The target was the NrdI protein from Deinococcus.

Target sequence: MQLIYDTLTGNTRRFAHKVADLTGLEAVALKEASPQEPYLLLTYTFGSGAVPDTTRAFLQVHAPLMRGVVSSGSFHWGENFGRAGEVIAGAYGVPFVMRVNKSGNLSDARAVAEWVRAQ

Starting minibinder sequence: SEEEEREEKIIKRMREHVRRLRKERGQKIVPYDELEAFLRSQGPEDFVKRLIKMMEEFSNLEDLEEFLDI

Co-folded model of the target and the binder:
């Protein structure tokens, strides 16, 4: 399994690398990815709850190998915190594994790593 | 990657700029037009254009500042 991340300001990249360190998986930027195996998507959410355009475009081509989604956001956004992940999970019928505040903490990364190991 | 490193550098300079303005002015919020002007000053790169376009996804400055971690 791969970790494929989309990021604008680096939060999702930093979280993806925390998960990679715990699992030994490769973390690959979405704009550089051409997935040939199942992957966990790590994306981000705007304050509006919108899915990033780059993530949306990627999934038009590569959704069949996606096995779950994590989304970064801010808990200050209330109902919109991590909403991009919820939207993606619903649209593609995959688990919404976790929503993460900004770059997350070690506890968040451990929980995602446990999910990865169970797959 | 070299591209991700350049992107992180632009974000770092933006954050430093905003922190400096807050200290000088004694105010928390930096207006949209001033943030946009700073980002355009960093160059005509596609990443800068993406940051400026992304600002349209926020209905208020507090949410934008939270997204940018500033």
């Amino acid at each position: 399994m791969q970790l494929i991340y989309d990021t604008l300001t680096g939060n999702t990249r930093r979280f993806a690398h925390k998960v990679a360190d715990l699992t030994g998986l490769e973390a690959v930027a979405l704009k550089e990815a051409s997935p040939q195996e199942p992957y966990l998507l790590l994306t981000y959410t705007f304050g509006s709850g919108a899915v990033p355009d780059t993530t949306r475009a990627f999934l038009q081509v590569h959704a069949p190998l996606m096995r779950g989604v994590v989304s970064s956001g801010s808990f200050h956004w209330g109902e919109n915190f991590g909403r991009a992940g919820e939207v993606i999970a619903g649209a593609y019928g995959v688990p919404f594994v976790m929503r993460v505040n900004k770059s997350g903490n070690l506890s968040d990364a451990r929980a995602v790593a446990e999910w990865v190991r169970a797959q | 990657s070299e591209e991700e490193e350049r992107e992180e550098k632009i974000i770092k300079r933006m954050r430093e700029h905003v922190r400096r303005l807050r200290k000088e002015r004694g105010q928390k919020i930096v207006p949209y037009d001033e943030l946009e002007a700073f980002l355009r000053s960093q160059g005509p790169e596609d990443f800068v254009k993406r940051l400026i376009k992304m600002m349209e996804e926020f209905s208020n400055l507090e949410d934008l500042e939270e997204f940018l971690d500033i």

Binding was never measured, and every structure and outcome described here is a computed prediction.

## Variant 1: R15H, R50L, F58V, D69Y

Together, R15H, R50L, F58V and D69Y were computed to be unfavorable. In the starting binder, R15 of helix 1 lay near the like-charged target R14, and R50 of helix 3 rested against target L8. In the binder's loops, F58 covered target G47 and W77, while D69 formed a salt bridge with target K102. The variant could not be placed reliably on the target, and no single mutation could be blamed. The starting sequence remained the working design.

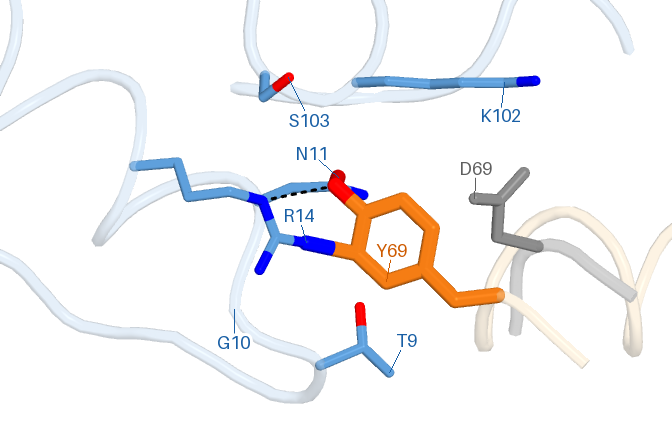
D69Y is shown near target N11, R14 and K102, with the old side chain in gray, the new one in orange and target residues in blue. Only one of the repeated predictions is pictured each time, with dashes for its possible hydrogen bonds; only those that persist from model to model count as bonds in the text.

## Variant 2: E4A

The helix 1 mutation E4A was computed to be unfavorable. The glutamate had hydrogen-bonded to target Y5 and lain along target R13, pairing with its charge. With alanine, no dependable binding mode emerged. Giving up both the carboxylate and most of the side chain, with no compensating change elsewhere, probably cost too much.

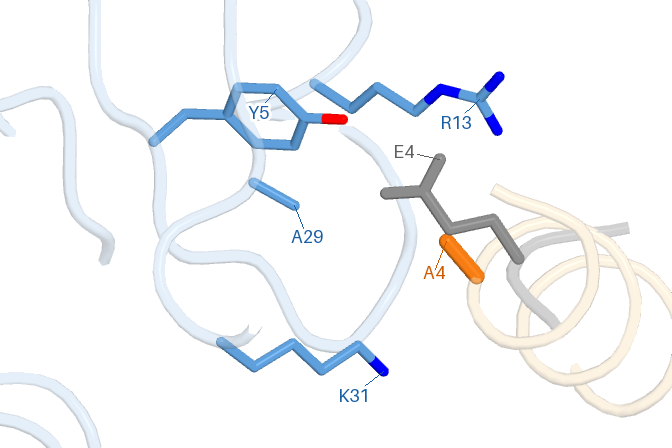
E4A is shown with target Y5, R13, A29 and K31.

## Variant 3: R15L, D63L

Pairing R15L in helix 1 with D63L in helix 4 was computed to be unfavorable. The first mutation removed a positive charge near target R14, and the second replaced an aspartate that sat against target W77. Relieving repulsion and offering leucine to an aromatic ring both seemed chemically reasonable, yet the complex became uncertain, for reasons the old contacts did not reveal.

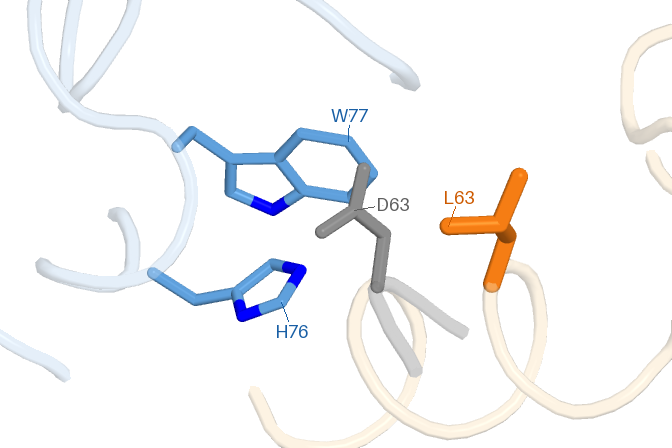
D63L is shown beside target H76 and W77.

## Variant 4: E7V, R15K, E57L, F58Y

The variant carrying E7V, R15K, E57L and F58Y was computed to be unfavorable. In helix 1, valine could not maintain the salt bridge from E7 to target K31, while R15K preserved the positive charge. Binder E57, in helix 3, had leaned on target F46, and the neighboring F58 on target G47 and W77. Without a well-defined complex, the new side chains could not be assessed.

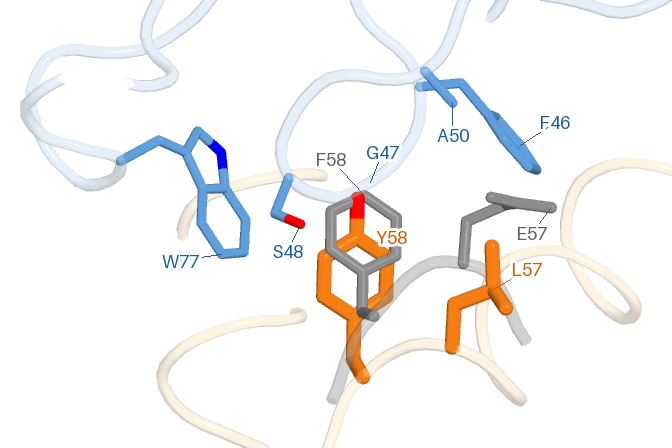
F58Y and E57L are shown with target F46, G47, S48 and W77.

## Variant 5: E4K, R50K, M54V, E66L

E4K, R50K, M54V and E66L were computed to be unfavorable as a group. E4K reversed a charge that had complemented target R13. In helix 4, E66L removed the carboxylate that had engaged target S74 and K102. Helix 3 residues R50 and M54 had both touched target L8, with M54 also reaching target F46. The binder's position was left unresolved, plausibly through lost charge complementarity, although the mutations were not separated.

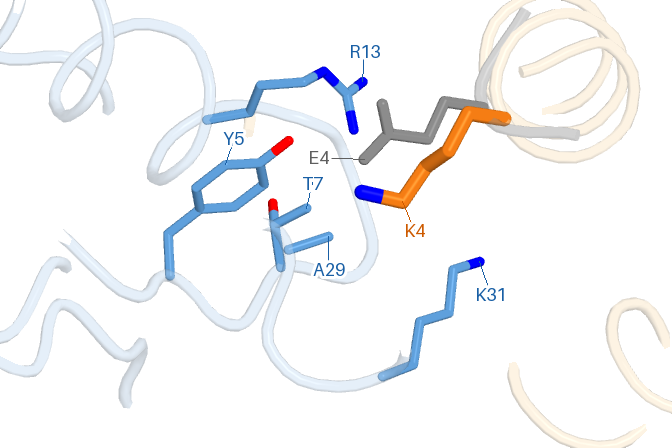
E4K is shown near target Y5, R13 and K31, with the variant superimposed on the earlier design's pose.

## Variant 6: E4I, R15K, R50Y, E57K

The combination of E4I, R15K, R50Y and E57K was computed to be roughly neutral and was not carried forward. Binder I4 only grazed target A29, where glutamate had engaged target Y5 and R13. Binder Y50 lay against target F46 and D53 instead of L8, and neither new lysine made a lasting contact. Target L8 lost binder L51 but gained binder I11. This rearrangement may have offset the losses, and it suggested that the E4 contacts were not indispensable.

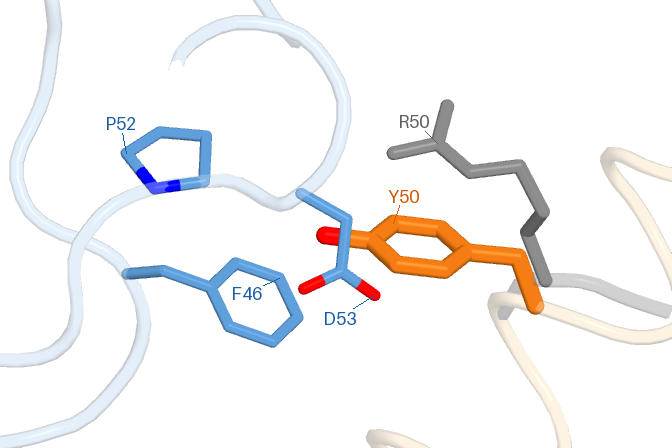
R50Y is shown with target F46, P52 and D53, with the old binder superimposed on the new pose.

## Variant 7: L51Y

On its own, L51Y in helix 3 was computed to be unfavorable. The leucine had made a nonpolar contact with target L8, and the tyrosine variant had no settled position on the target. A larger, rigid ring ending in a hydroxyl may have fitted poorly where a compact aliphatic group had served.

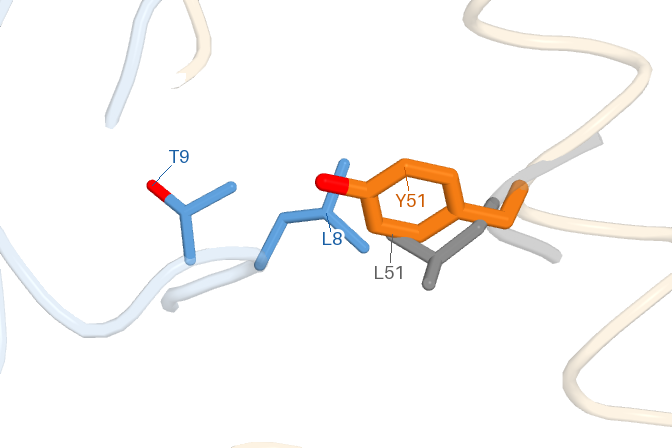
L51Y is shown beside target L8 and T9.

## Variant 8: L68K

The computed effect of L68K, in helix 4, was unfavorable. The leucine had only brushed target T9, so direct contact hardly explained why the lysine variant lacked a reliable placement. The leucine may have supported the binder's own packing, a role for which a charged side chain is less suited.

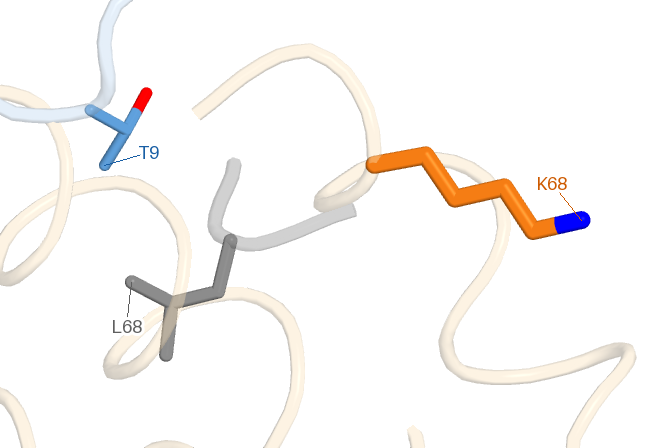
L68K is shown near target T9, with the variant overlaid on the earlier design's pose.

## Variant 9: F67N, L68N

The adjacent helix 4 mutations F67N and L68N were computed to be unfavorable. Binder F67 had nestled against target L8, T9 and Y44, whereas L68 lay at the margin of the interface. Small, polar asparagines offered much less nonpolar surface, which may explain why no convincing complex formed. The share due to each mutation remained unknown.

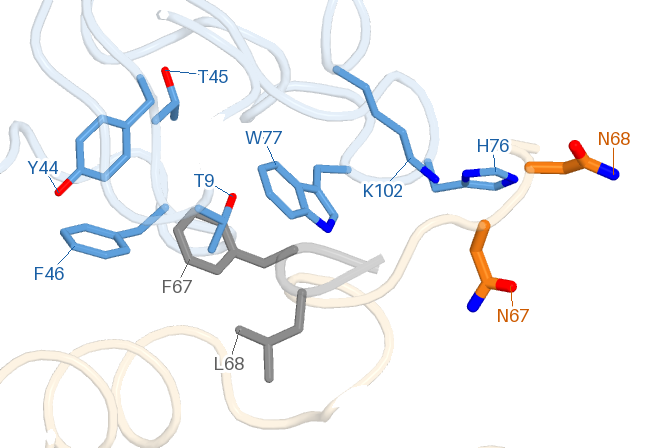
F67N and L68N are shown with target T9, Y44, F46 and W77, with the variant overlaid on the earlier design's pose.

## Variant 10: L51E

Introducing L51E into helix 3 was computed to be unfavorable. A carboxylate replaced the hydrocarbon that had met target L8, and the binding geometry became doubtful. Burying a charge against leucine would cost hydration without supplying a partner. Taken with the tyrosine result, this suggested a preference for an aliphatic side chain at binder position 51.

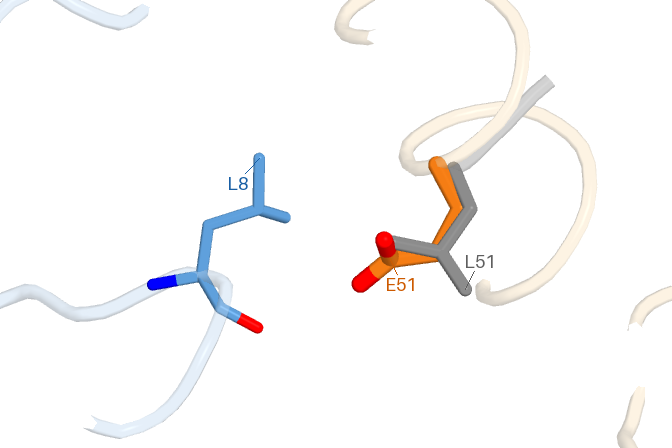
L51E is shown next to target L8.

## Variant 11: D69Q

D69Q, in the binder's C-terminal loop, was computed to be essentially neutral. The aspartate's salt bridge with target K102 gave way to a hydrogen bond from glutamine to target N11. One polar interaction apparently stood in for another, so a negative charge did not seem essential here. The working design kept its aspartate.

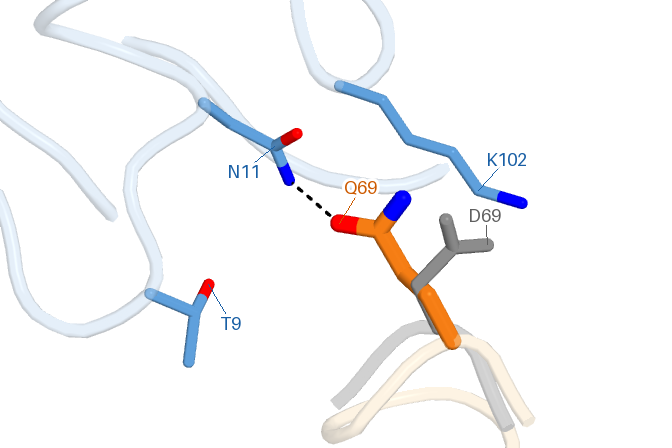
D69Q is shown with target T9, N11 and K102.

## Variant 12: E57I, F67R

The double mutation E57I and F67R was computed to be unfavorable. Binder E57 had touched target F46 from helix 3, while F67 had met target L8, T9 and Y44 from helix 4. No trustworthy arrangement was found afterward. Arginine may have been costly to bury in place of phenylalanine, although the β-branched isoleucine could also have disturbed its helix.

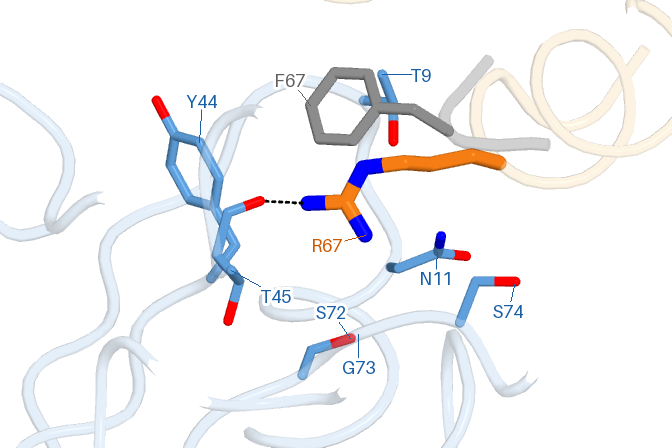
F67R is shown among target T9, N11, Y44 and S74.

## Variant 13: F47Y, R50N, L51Y, E57G

Changing helix 3 through F47Y, R50N, L51Y and E57G was computed to be unfavorable. Binder F47, R50 and L51 had clustered around target L8, with E57 against target F46. The variant's orientation could not be established. L51Y, already unfavorable alone, might have been enough, and glycine may also have loosened the helix.

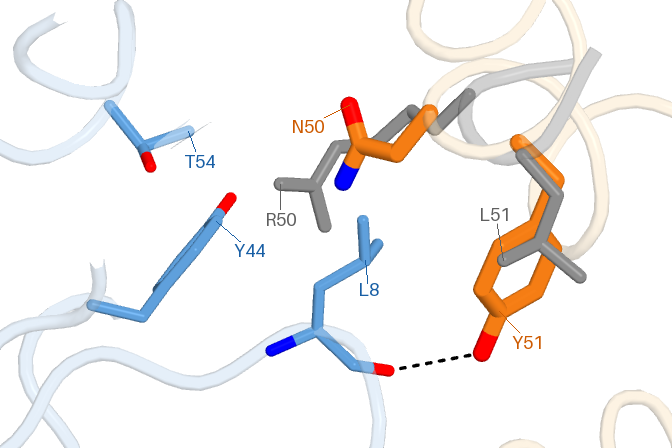
R50N and L51Y are shown with target L8, Y44 and T54.

## Variant 14: R6E, I11V, K49E, E62S

Together, R6E, I11V, K49E and E62S were computed to be favorable, and this variant became the working design. In helix 1, V11 settled against target T9, which isoleucine had only skimmed. Binder positions 6, 49 and 62, in helices 1, 3 and 4, had no persistent target contact before or after. Elsewhere, binder R15 no longer approached the like-charged target R14. Closer packing and reduced repulsion were both plausible contributors, but no mutation could be credited individually.

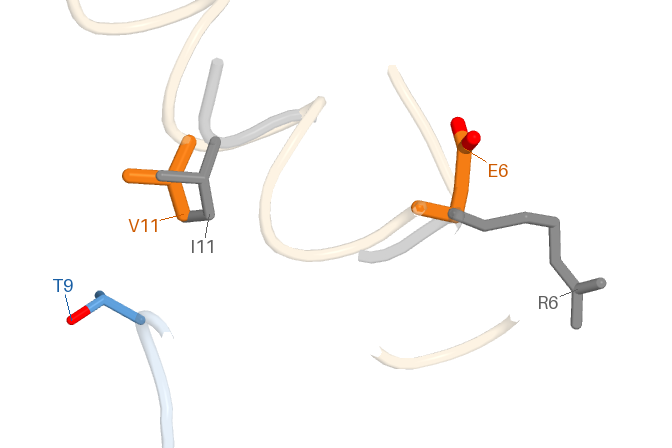
I11V and R6E are shown with target T9.

## Variant 15: M54E

The helix 3 mutation M54E was computed to be strongly favorable and entered the working design. Glutamate lay against target L8 and F46 as methionine had, presumably through its methylene groups. The differences appeared elsewhere: binder R50 gained a salt bridge with target D6, binder E57 moved from target F46 to S48, and binder E66 came against target W77. The new carboxylate may have helped orient R50, one helical turn away, but its own target contacts did not explain so large a gain.

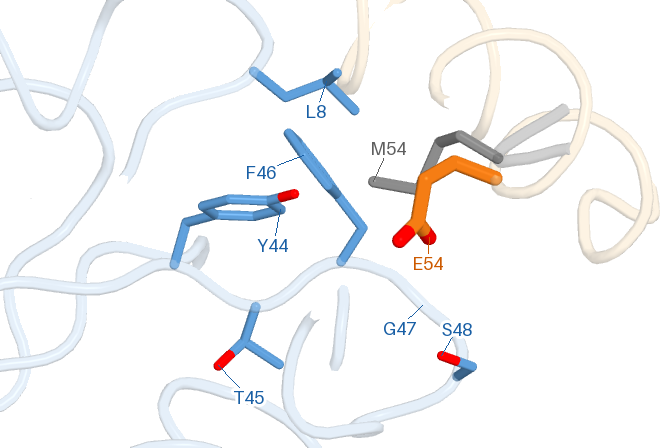
M54E is shown with target L8, Y44, F46 and S48.

## Variant 16: S62Y

S62Y, in helix 4, was computed to be strongly unfavorable and was not retained. Serine had made a glancing contact with target H76, whereas tyrosine found no stable partner on the target. Such a small loss did not account for the size of the effect. The bulky ring may have altered how helix 4 was seated.

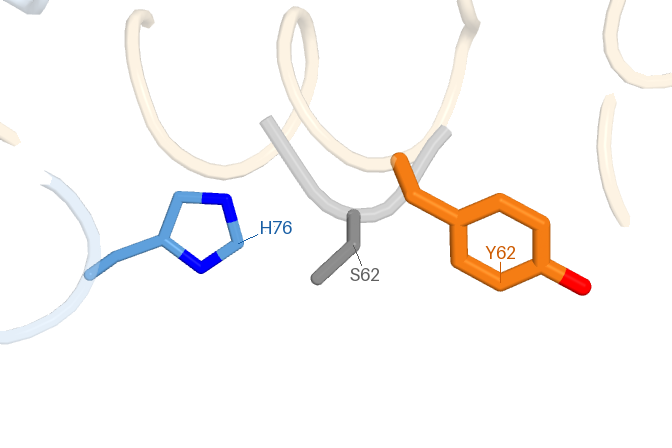
S62Y is shown near target H76.

## Variant 17: S1V, D63L, E66S, F67Q

As a set, S1V, D63L, E66S and F67Q were computed to be strongly unfavorable, leaving the working design unchanged. The binder's N-terminal S1 had hydrogen-bonded to target E32. In helix 4, D63 had hydrogen-bonded to target H76, E66 had engaged target S74 and K102, and both had rested against target W77. Binder F67 had covered target L8, T9 and F46. The variant had no clear binding mode, probably because polar and nonpolar anchors were removed together.

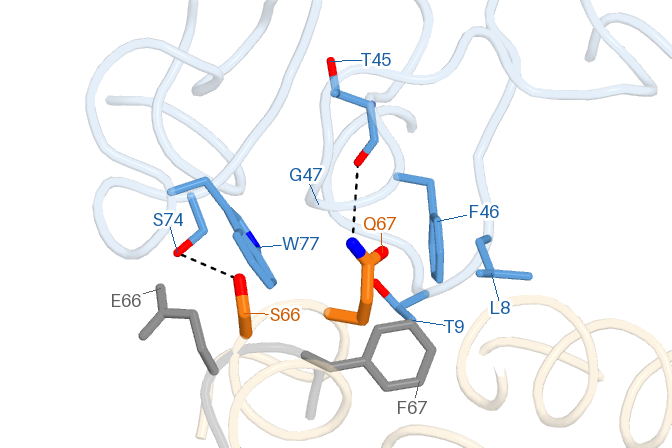
E66S and F67Q are shown with target L8, T9, F46, S74 and W77.

## Variant 18: K28E, Y32K

Pairing K28E in a loop with Y32K in helix 2 was computed to be favorable, and both joined the working design. Neither position held a lasting target contact before or after. Binder E8 nevertheless gained packing against target R13, and binder E66 gained a backbone hydrogen bond with target K102. The benefit was presumably indirect, through the binder's fold or charge distribution, and could not be assigned to either mutation.

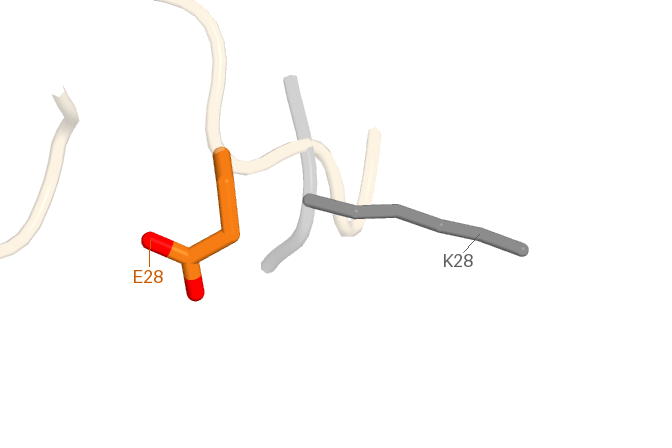
K28E is shown with no target residue close enough to be drawn.

## What the predictions favored

The best design carried R6E, I11V, K28E, Y32K, K49E, M54E and E62S. It was computed to be far more favorable than the start, and its interface was predicted with confidence.

Final sequence: SEEEEEEEKIVKRMREHVRRLRKERGQEIVPKDELEAFLRSQGPEDFVERLIKEMEEFSNLSDLEEFLDI

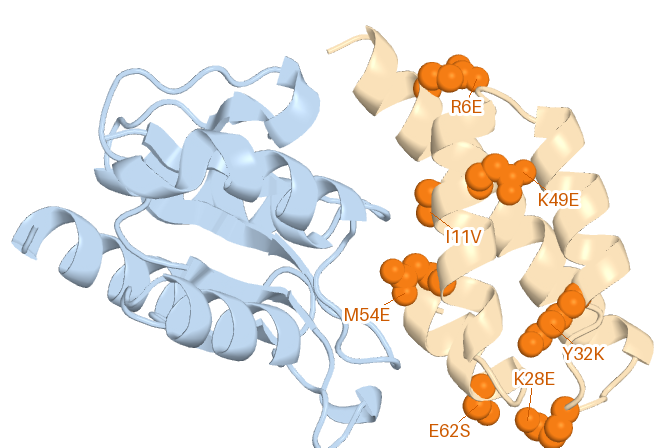
The whole final complex is shown with the target in pale blue, the binder in pale orange and the side chains that differ from the start as orange spheres.

The predictions favored nonpolar packing around target L8, T9 and F46, supplied by aromatic binder residues F47 and F67 and aliphatic V11 and L51, with binder F58 against target W77. At binder position 54, glutamate was much preferred to methionine, and it came with a salt bridge from binder R50 to target D6.

Around this patch, the favored design met the target's basic and polar groups with acidic side chains. Binder E3 and E7 paired with target K31, binder E4 with target R13, and binder E8 with target R13 and R14. Toward the binder's C-terminus, D63, E66 and D69 engaged target H76, S74 and K102. Several of these positions were never changed alone, and position 69 tolerated glutamine.

The predictions argued against tyrosine or glutamate at binder position 51, alanine at 4, lysine at 68 and especially tyrosine at 62. On the weaker evidence of combined mutations, they also favored keeping the aromatic ring at binder position 67 and the carboxylates at 63 and 66.